The target is a GSKIP domain-containing protein from Gloeophyllaceae, possibly just one domain of it.

Target sequence: MSQPASFYRDELRRILNEQFFGVSSFIITGASAEDATASVKLLEGRDVTIILTARGYQVRPYCTSGSMYETIESLLRSISPMYASKYQEVLLSKLGQLSQH

Starting nanobody (VHH), numbered sequentially along the chain: QVQLVESGGGSAQPGGSLRLSCAVSGSLSNVIAYGWFRQAPGKQRELVARISSSGSLTNYADSVKGRFTISRDNGWNTVYLQSNSLKPEDSAVYYCNVLEDNPELDGNYPYWGQGTQVTVSS

Here is the predicted structure of the unmutated complex.
């Protein structure tokens, strides 16, 4: 089922801004009724292309598509050891805050 | 427009401390986070510390946890890195970073300072 051209763009933009702890920056490079694409600079210093569709997230660092991921977090953990380390730290911090009050 | 000016670098002995400062000037509309990165010769620039614009979330490189503290002074638009228990492996150029959510670029944009050298004797 198609969406407004802005739907995937806005969702991809929103979710990537939430990853500021574990990525350097991003820019949306394409959007349509069926997908959105961003160039994402990893903490490791390399750029990857992330694609969002109705089926989930994909990444293309070296000319071939990777696996389909249901969440941006699972994608980034699989391709970025520095992101994975930061993700675990942020999760533990949030759980600690909940246990205190 | 937007300028980031680092200060407070210099030489230290192992176990010593330095306090890095970053003065942020210019108009920023939607800051996501402030950060410190560092780069040693021949190595990639790495994240050292980041603090969300609200101050509610901080995170650190594993190599500096418990030794470094990032903080902000909202009234003067300054970001600090208190660097304690310094080690020779902390020697690097340290860069201040501000991440802005920029709708006109359809993304977020990192602003960088010129850097300040930290040298810890071996």
């Amino acid at each position: 089922m198609s969406q407004p051209a802005s739907f995937y763009r806005d969702e991809l933009r929103r979710i990537l801004n939430e990853q500021f702890f574990g990525v350097s920056s991003f820019i949306i490079t394409g959007a349509s009724a069926e997908d959105a694409t961003a160039s994402v600079k990893l903490l490791e210093g390399r750029d990857v292309t992330i694609i969002l569709t109705a089926r989930g997230y994909q990444v293309r660092p070296y000319c071939t598509s990777g696996s389909m991921y249901e969440t941006i977090e699972s994608l980034l953990r699989s391709i970025s050891p520095m992101y994975a380390s930061k993700y675990q730290e942020v999760l533990l911090s949030k759980l600690g805050q909940l246990s205190q009050h | 427009q937007v300028q980031l000016v680092e200060s407070g670098g210099g030489s230290a002995q192992p176990g010593g401390s330095l306090r890095l400062s970053c003065a942020v000037s210019g108009s920023l509309s939607n800051v996501i986070a402030y950060g410190w990165f560092r780069q040693a010769p021949g190595k990639q620039r790495e994240l050292v510390a980041r603090i969300s614009s609200s101050g509610s979330l901080t995170n650190y490189a594993d190599s500096v946890k418990g030794r470094f503290t990032i903080s902000r002074d909202n009234g003067w638009n300054t970001v600090y890195l208190q660097s304690n228990s310094l080690k020779p492996e902390d020697s690097a150029v340290y860069y201040c970073n501000v991440l802005e959510d920029n709708p006109e670029l359809d993304g977020n944009y990192p602003y960088w300072g010129q850097g300040t050298q930290v040298t810890v004797s071996s």

All structures and binding effects here come from computation, and none is an experimental result.

The first candidate makes the replacements L57Y/N108Q in the nanobody, and its predicted affinity is lower. In the starting design, L57 in CDR2 rests against target F20 and V90. N108 in CDR3 hydrogen bonds to target N17 and to the backbone of F26, a strand residue. Both new side chains are larger and may fit poorly, but the candidate has no reliable pose to show which matters. The starting design remains the template.

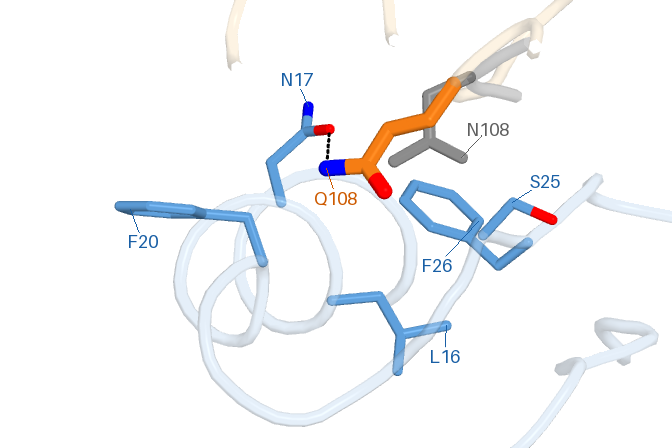
N108Q near target N17, F20 and F26, with the old side chain gray, the new one orange and target residues blue. Dashes in these pictures mark polar contacts in a single prediction; the description keeps to bonds found in a majority of the models.

R50N/I51V, both in CDR2, gives higher predicted affinity. Like the arginine before it, N50 lies against target F20 and hydrogen bonds to its backbone. V51 just grazes F20, whereas I51 had no consistent target contact. The contacts change too little to explain the gain, though a short, neutral residue at 50 may be easier to accommodate beside an aromatic ring. This candidate becomes the template.

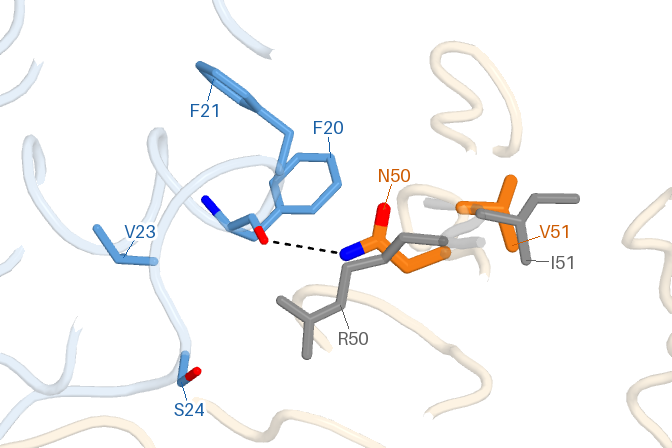
R50N/I51V with target F20, F21, V23 and S24.

With N102D/P103E/P110N in CDR3, predicted affinity is higher. P110 sat against target S25, while N110 hydrogen bonds to the backbone of S24, plausibly because asparagine offers donors that proline lacks. Neither new acid forms a salt bridge: D102 and E103 only brush target R13. The backbone hydrogen bond from binder position 102 to R13 is lost, as is the bond from N50 to target F20. The gain belongs to the replacements as a group, and all three enter the template.

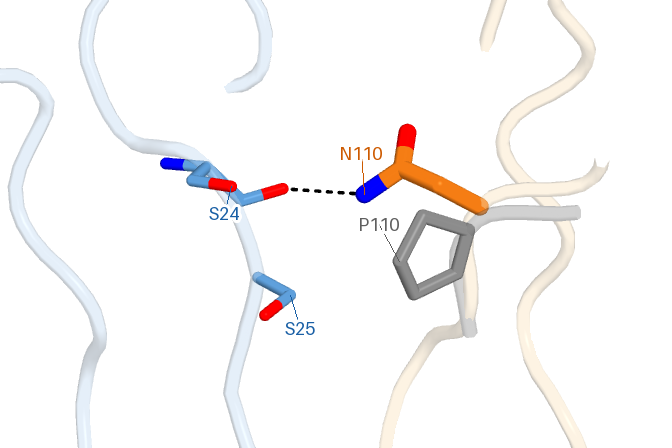
P110N beside target S24 and S25.

Predicted affinity is far lower for E103P/N108L, both in CDR3. Binder E103 was only in slight contact with target R13, but N108 hydrogen bonds to target N17 and F26 and lies against S25 and F26. Leucine is similar in size to asparagine yet cannot make side-chain hydrogen bonds, which makes it the likelier cause. No dependable pose emerges, and the template is unchanged.

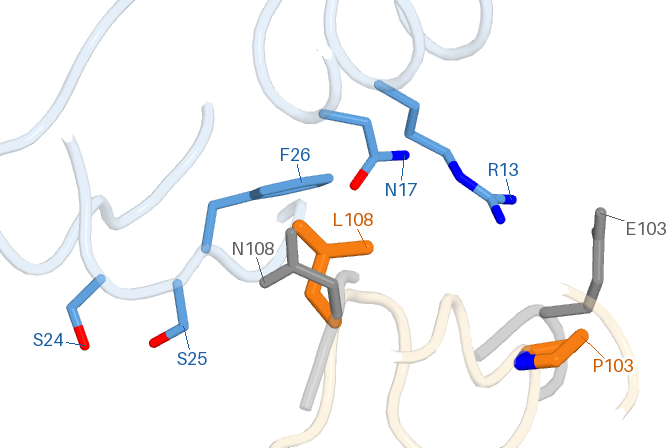
N108L/E103P laid onto the earlier design's pose, with target R13, N17, S25 and F26.

I32Y, in CDR1, leaves predicted affinity much lower. The isoleucine fits against target N17 and F20, and with tyrosine in its place the model finds no convincing pose. A large, rigid ring may not fit the space that a compact aliphatic side chain fills. I32 stays.

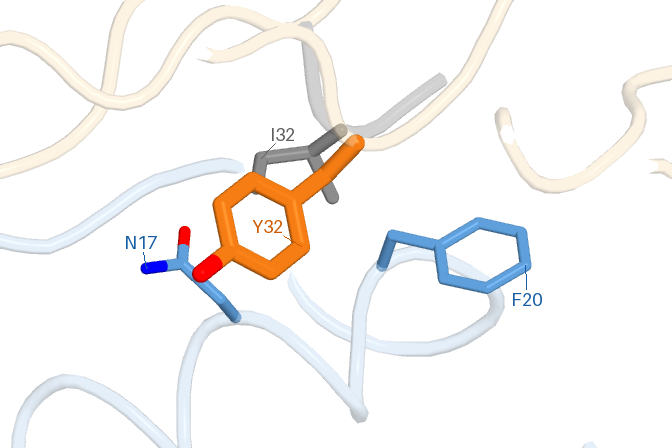
I32Y next to target N17 and F20.

The candidate I32L/S52N/L57F has far lower predicted affinity. L32 still touches target N17 but loses F20. In CDR2, N52 keeps the serine's contact with target F20, and F57 keeps the leucine's contacts with F20 and V90. Elsewhere, binder E103 gains a salt bridge to target R9, while binder N59 and N108 lose their packing on target F21 and S25, respectively. The fit around F20 seems sensitive to shape, although no single replacement can be blamed. None is kept.

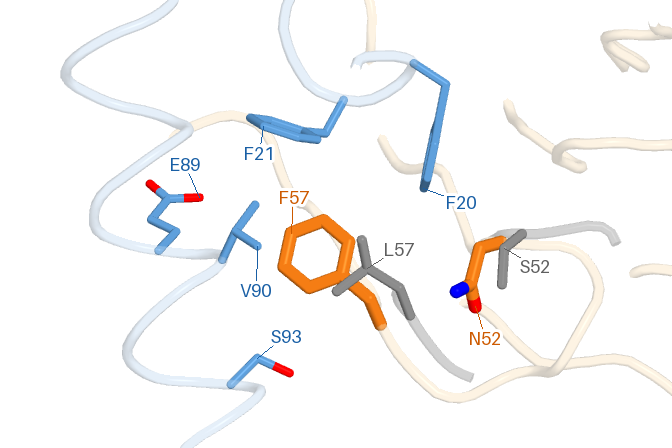
L57F/S52N among target F20, F21, E89 and V90.

For D102S/G107V in CDR3, predicted affinity is much lower. S102 gives up the aspartate's marginal contact with target R13. V107 packs against target I27, which the glycine only skimmed, but neighboring binder N108 loses its contact with target S25. Valine restricts the backbone more than glycine and may distort the loop where it meets the target strand; the lost negative charge could also matter. The template holds.

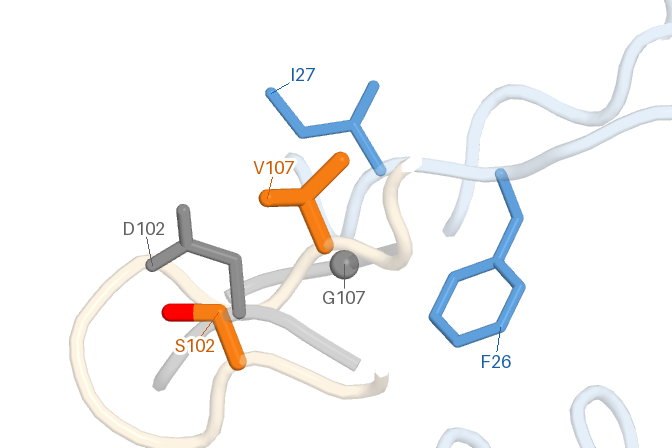
G107V/D102S, shown with target F26 and I27.

I32W/L105I comes out with far lower predicted affinity and no trustworthy pose. In CDR3, L105 has only a glancing contact with target I27, whereas I32 in CDR1 sits against target N17 and F20. Given the result with tyrosine, the still bulkier tryptophan is the more likely problem. Both replacements are dropped.

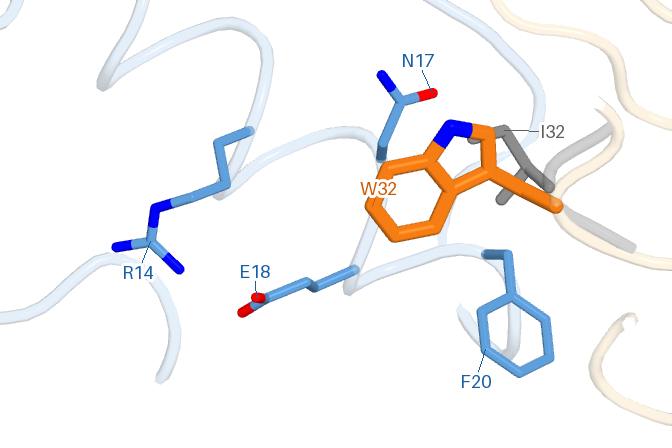
I32W near target R14, N17, E18 and F20.

After the single replacement S52D in CDR2, predicted affinity is far lower. Binder S52 lies against target F20, and the aspartate version cannot be placed with confidence. A charged group beside a phenyl ring would probably lose some of its water without gaining a partner, and it also needs more room than serine. S52 is retained.

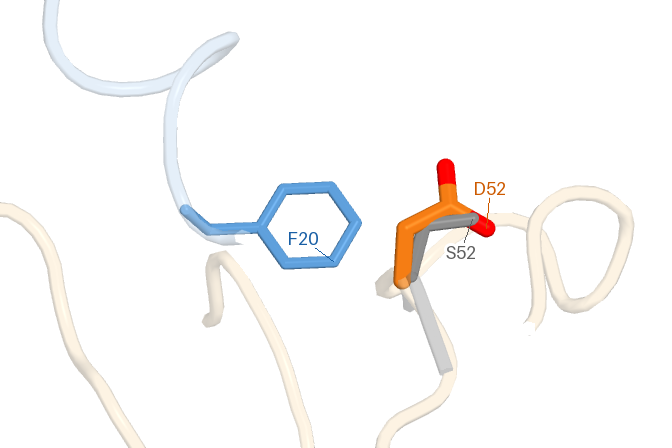
S52D laid onto the earlier design's pose, beside target F20.

D101S, in CDR3, results in lower predicted affinity. Binder D101 forms a salt bridge with target R13 and both hydrogen bonds to and packs against target N17. Serine preserves only the hydrogen bond, and binder N108 also slips away from target S25. This suggests that the aspartate's charge and reach add something a hydroxyl cannot supply. The template keeps D101.

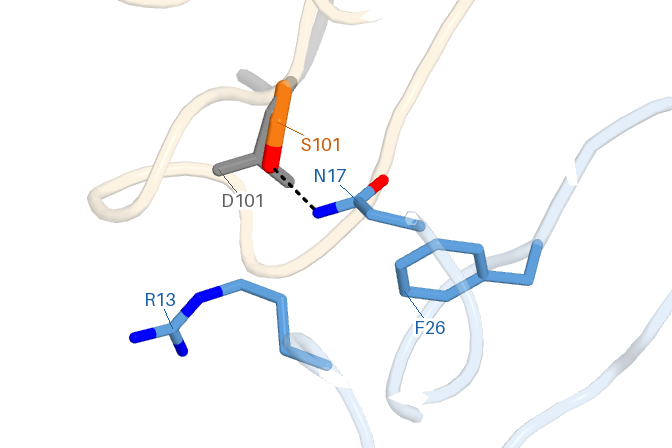
D101S with target R13, N17 and F26.

E103P on its own, restoring the original CDR3 residue, yields higher predicted affinity. Proline touches target R13 as lightly as glutamate did, but binder D102 and L105 now hydrogen bond to R13 through their backbones. Proline may help indirectly, by holding the loop in a shape that points these groups toward the arginine. The result also implicates N108L in the large drop seen with E103P/N108L. This candidate is the new template.

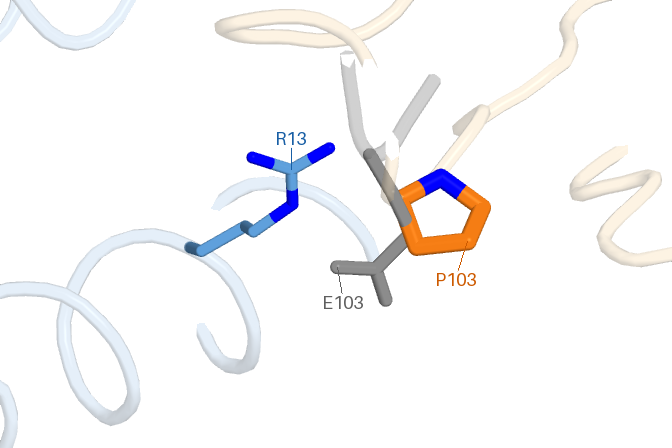
E103P beside target R13.

Pairing S52E in CDR2 with N108S in CDR3 gives much lower predicted affinity, and no credible pose is found. Glutamate puts a charge where serine met target F20, as aspartate did earlier. Serine at 108 may be too short to reach both target N17 and F26 as asparagine does. Either could account for the loss, and neither is carried forward.

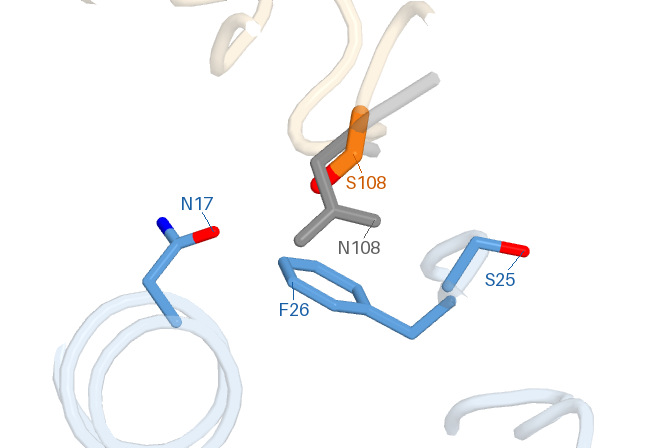
N108S laid onto the earlier design's pose, with target N17, S25 and F26.

Predicted affinity is far lower with S56D/N108R/N110P. Position 56 in CDR2 makes no lasting target contact before or after. R108 lies against target I27, abandoning the asparagine's hydrogen bonds to N17 and F26, and P110 loses the bond to target S24. The whole nanobody shifts: binder L99 moves from target F20 to N17, and D101 stops packing on N17. Binder Y109 now meets target S25 and N50 bonds to the F20 backbone, but these gains apparently cannot make up for the lost attachment to the strand. The template stands.

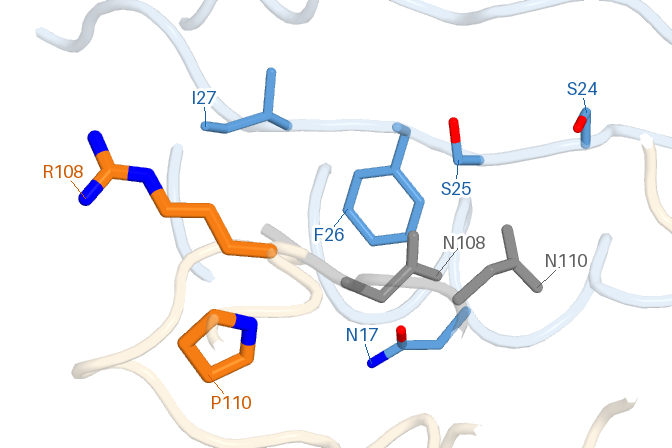
N108R/N110P with target N17 and the stretch from S24 to I27.

L57T/D106N/N110S also has much lower predicted affinity. The smaller T57 still meets target F20 and V90 but no longer F21. In CDR3, N106 preserves the backbone pairing with target I28, while S110 loses the hydrogen bond to target S24. Binder L99 and N108 also come off target F20 and S25, respectively. Thinner hydrophobic cover and a looser hold on the strand may both contribute. These replacements are set aside.

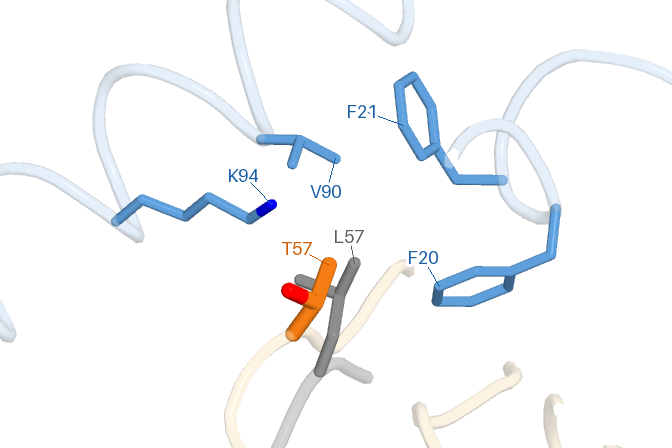
L57T among target F20, F21, V90 and K94.

With N59V/L99N, predicted affinity is far lower. Binder N59 in CDR2 hydrogen bonds to and lies along target K86, and valine trades this for contact with target F21. In CDR3, the polar N99 loses the leucine's packing on target F20. Binder D106 gains contact with target R9 and I28, but L105 and N108 lose their hydrogen bonds to target R13 and N17, respectively. Each site seems to suit its original polarity, though the effects cannot be separated. The template is kept.

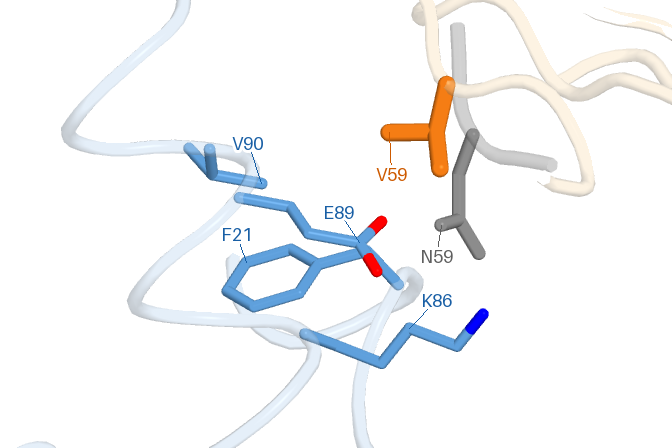
N59V with target F21, K86, E89 and V90.

N50R returns the starting residue to CDR2, and predicted affinity is lower. Arginine hydrogen bonds to the backbone of target F20 but lacks the packing that N50 provides, and binder N59 loses its bond to target K86. Since V51 is still present, this comparison supports a benefit from N50 itself, perhaps because the shorter side chain lets CDR2 seat better. N50 remains.

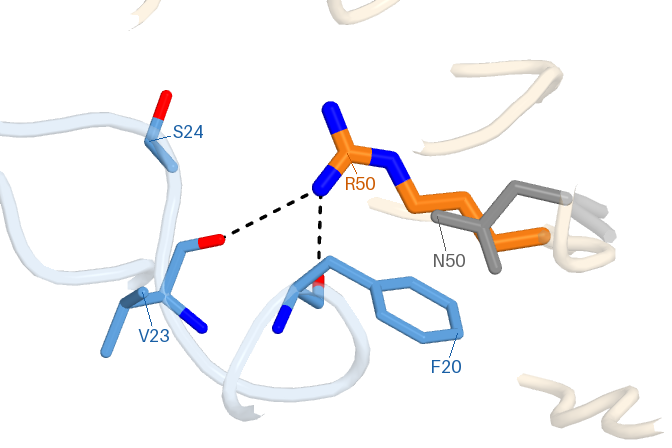
N50R near target F20, V23 and S24.

For I32Y/L105T, predicted affinity is much lower, with no reliable pose. Tyrosine again replaces the CDR1 isoleucine that fits against target N17 and F20. Binder L105 bonds to target R13 through its backbone, which threonine could in principle still do. I32Y alone caused a large drop earlier, so this says little about position 105. Neither replacement is adopted.

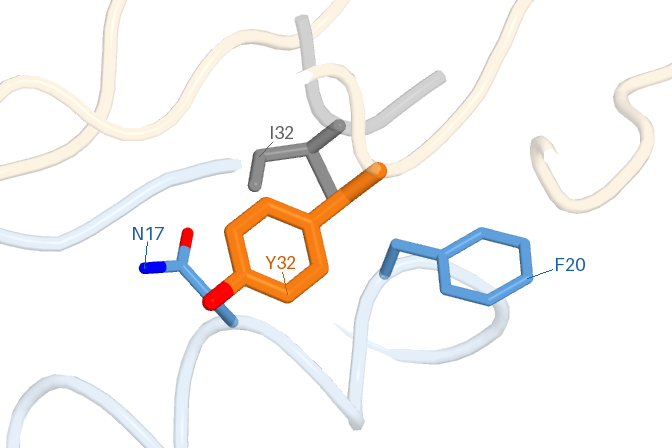
I32Y alongside target N17 and F20.

D106M, in CDR3, has lower predicted affinity. Methionine keeps the backbone pairing with target I28, but binder D102 and L105 lose their backbone hydrogen bonds to target R13, with L105 packing against it instead. Binder D101 also loses its packing on target N17. D106 has no steady salt bridge in this template, so it may instead help by shaping the loop or keeping it negative near the arginine. D106 is retained.

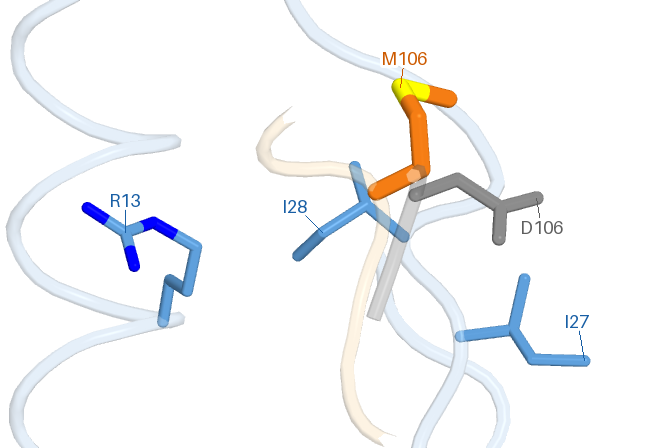
D106M with target R13, I27 and I28.

The best design overall is the template established by E103P, which differs from the start by R50N/I51V/N102D/P110N. Its predicted affinity is far higher than the starting nanobody's, and its modelled interface is moderately confident.

Final sequence: QVQLVESGGGSAQPGGSLRLSCAVSGSLSNVIAYGWFRQAPGKQRELVANVSSSGSLTNYADSVKGRFTISRDNGWNTVYLQSNSLKPEDSAVYYCNVLEDDPELDGNYNYWGQGTQVTVSS

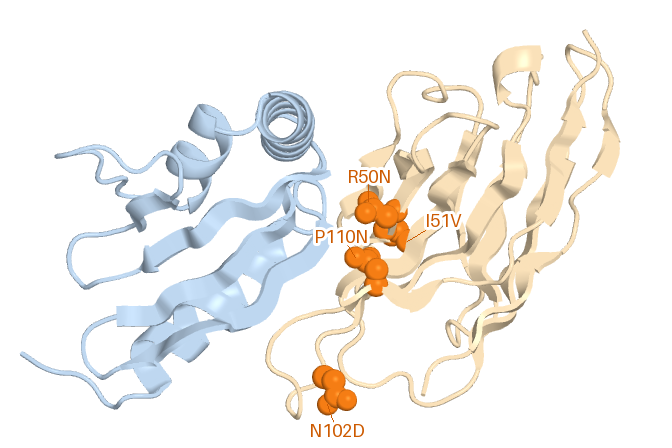
The final complex, with the target pale blue, the binder pale orange and side chains that differ from the start as orange spheres.

The predictions favor a close, uncharged fit around target F20, supplied by binder I32, A33, N50, S52, L57 and L99. That means a compact aliphatic residue at 32, a short polar one at 50 and a small neutral one at 52. Leucine appears to suit 99 and also 57, where it reaches target F21 and V90, although both were changed only alongside other positions.

Along the target strand from S24 to I28, the predictions favor hydrogen bonds from CDR3: backbone pairing at binder 106 and 108, and asparagines at 108 and 110. N108 also links to target N17, and every candidate that replaces it has lower predicted affinity. Near target R13, they favor aspartate at binder 101 for the salt bridge, aspartate over methionine at 106, and proline at 103, which seems to position the backbones of 102 and 105. At the edge of the site, binder N59 and the backbone of framework Y60 hydrogen bond to target K86, and framework K65 pairs with target E89. Binder D62 sits near that same glutamate, a possible repulsion that remains untested.

The predictions argue against large aromatics at binder 32, arginine at 50, acids at 52, and added hydrophobic contact that comes at the cost of the hydrogen bonds holding CDR3 to the target.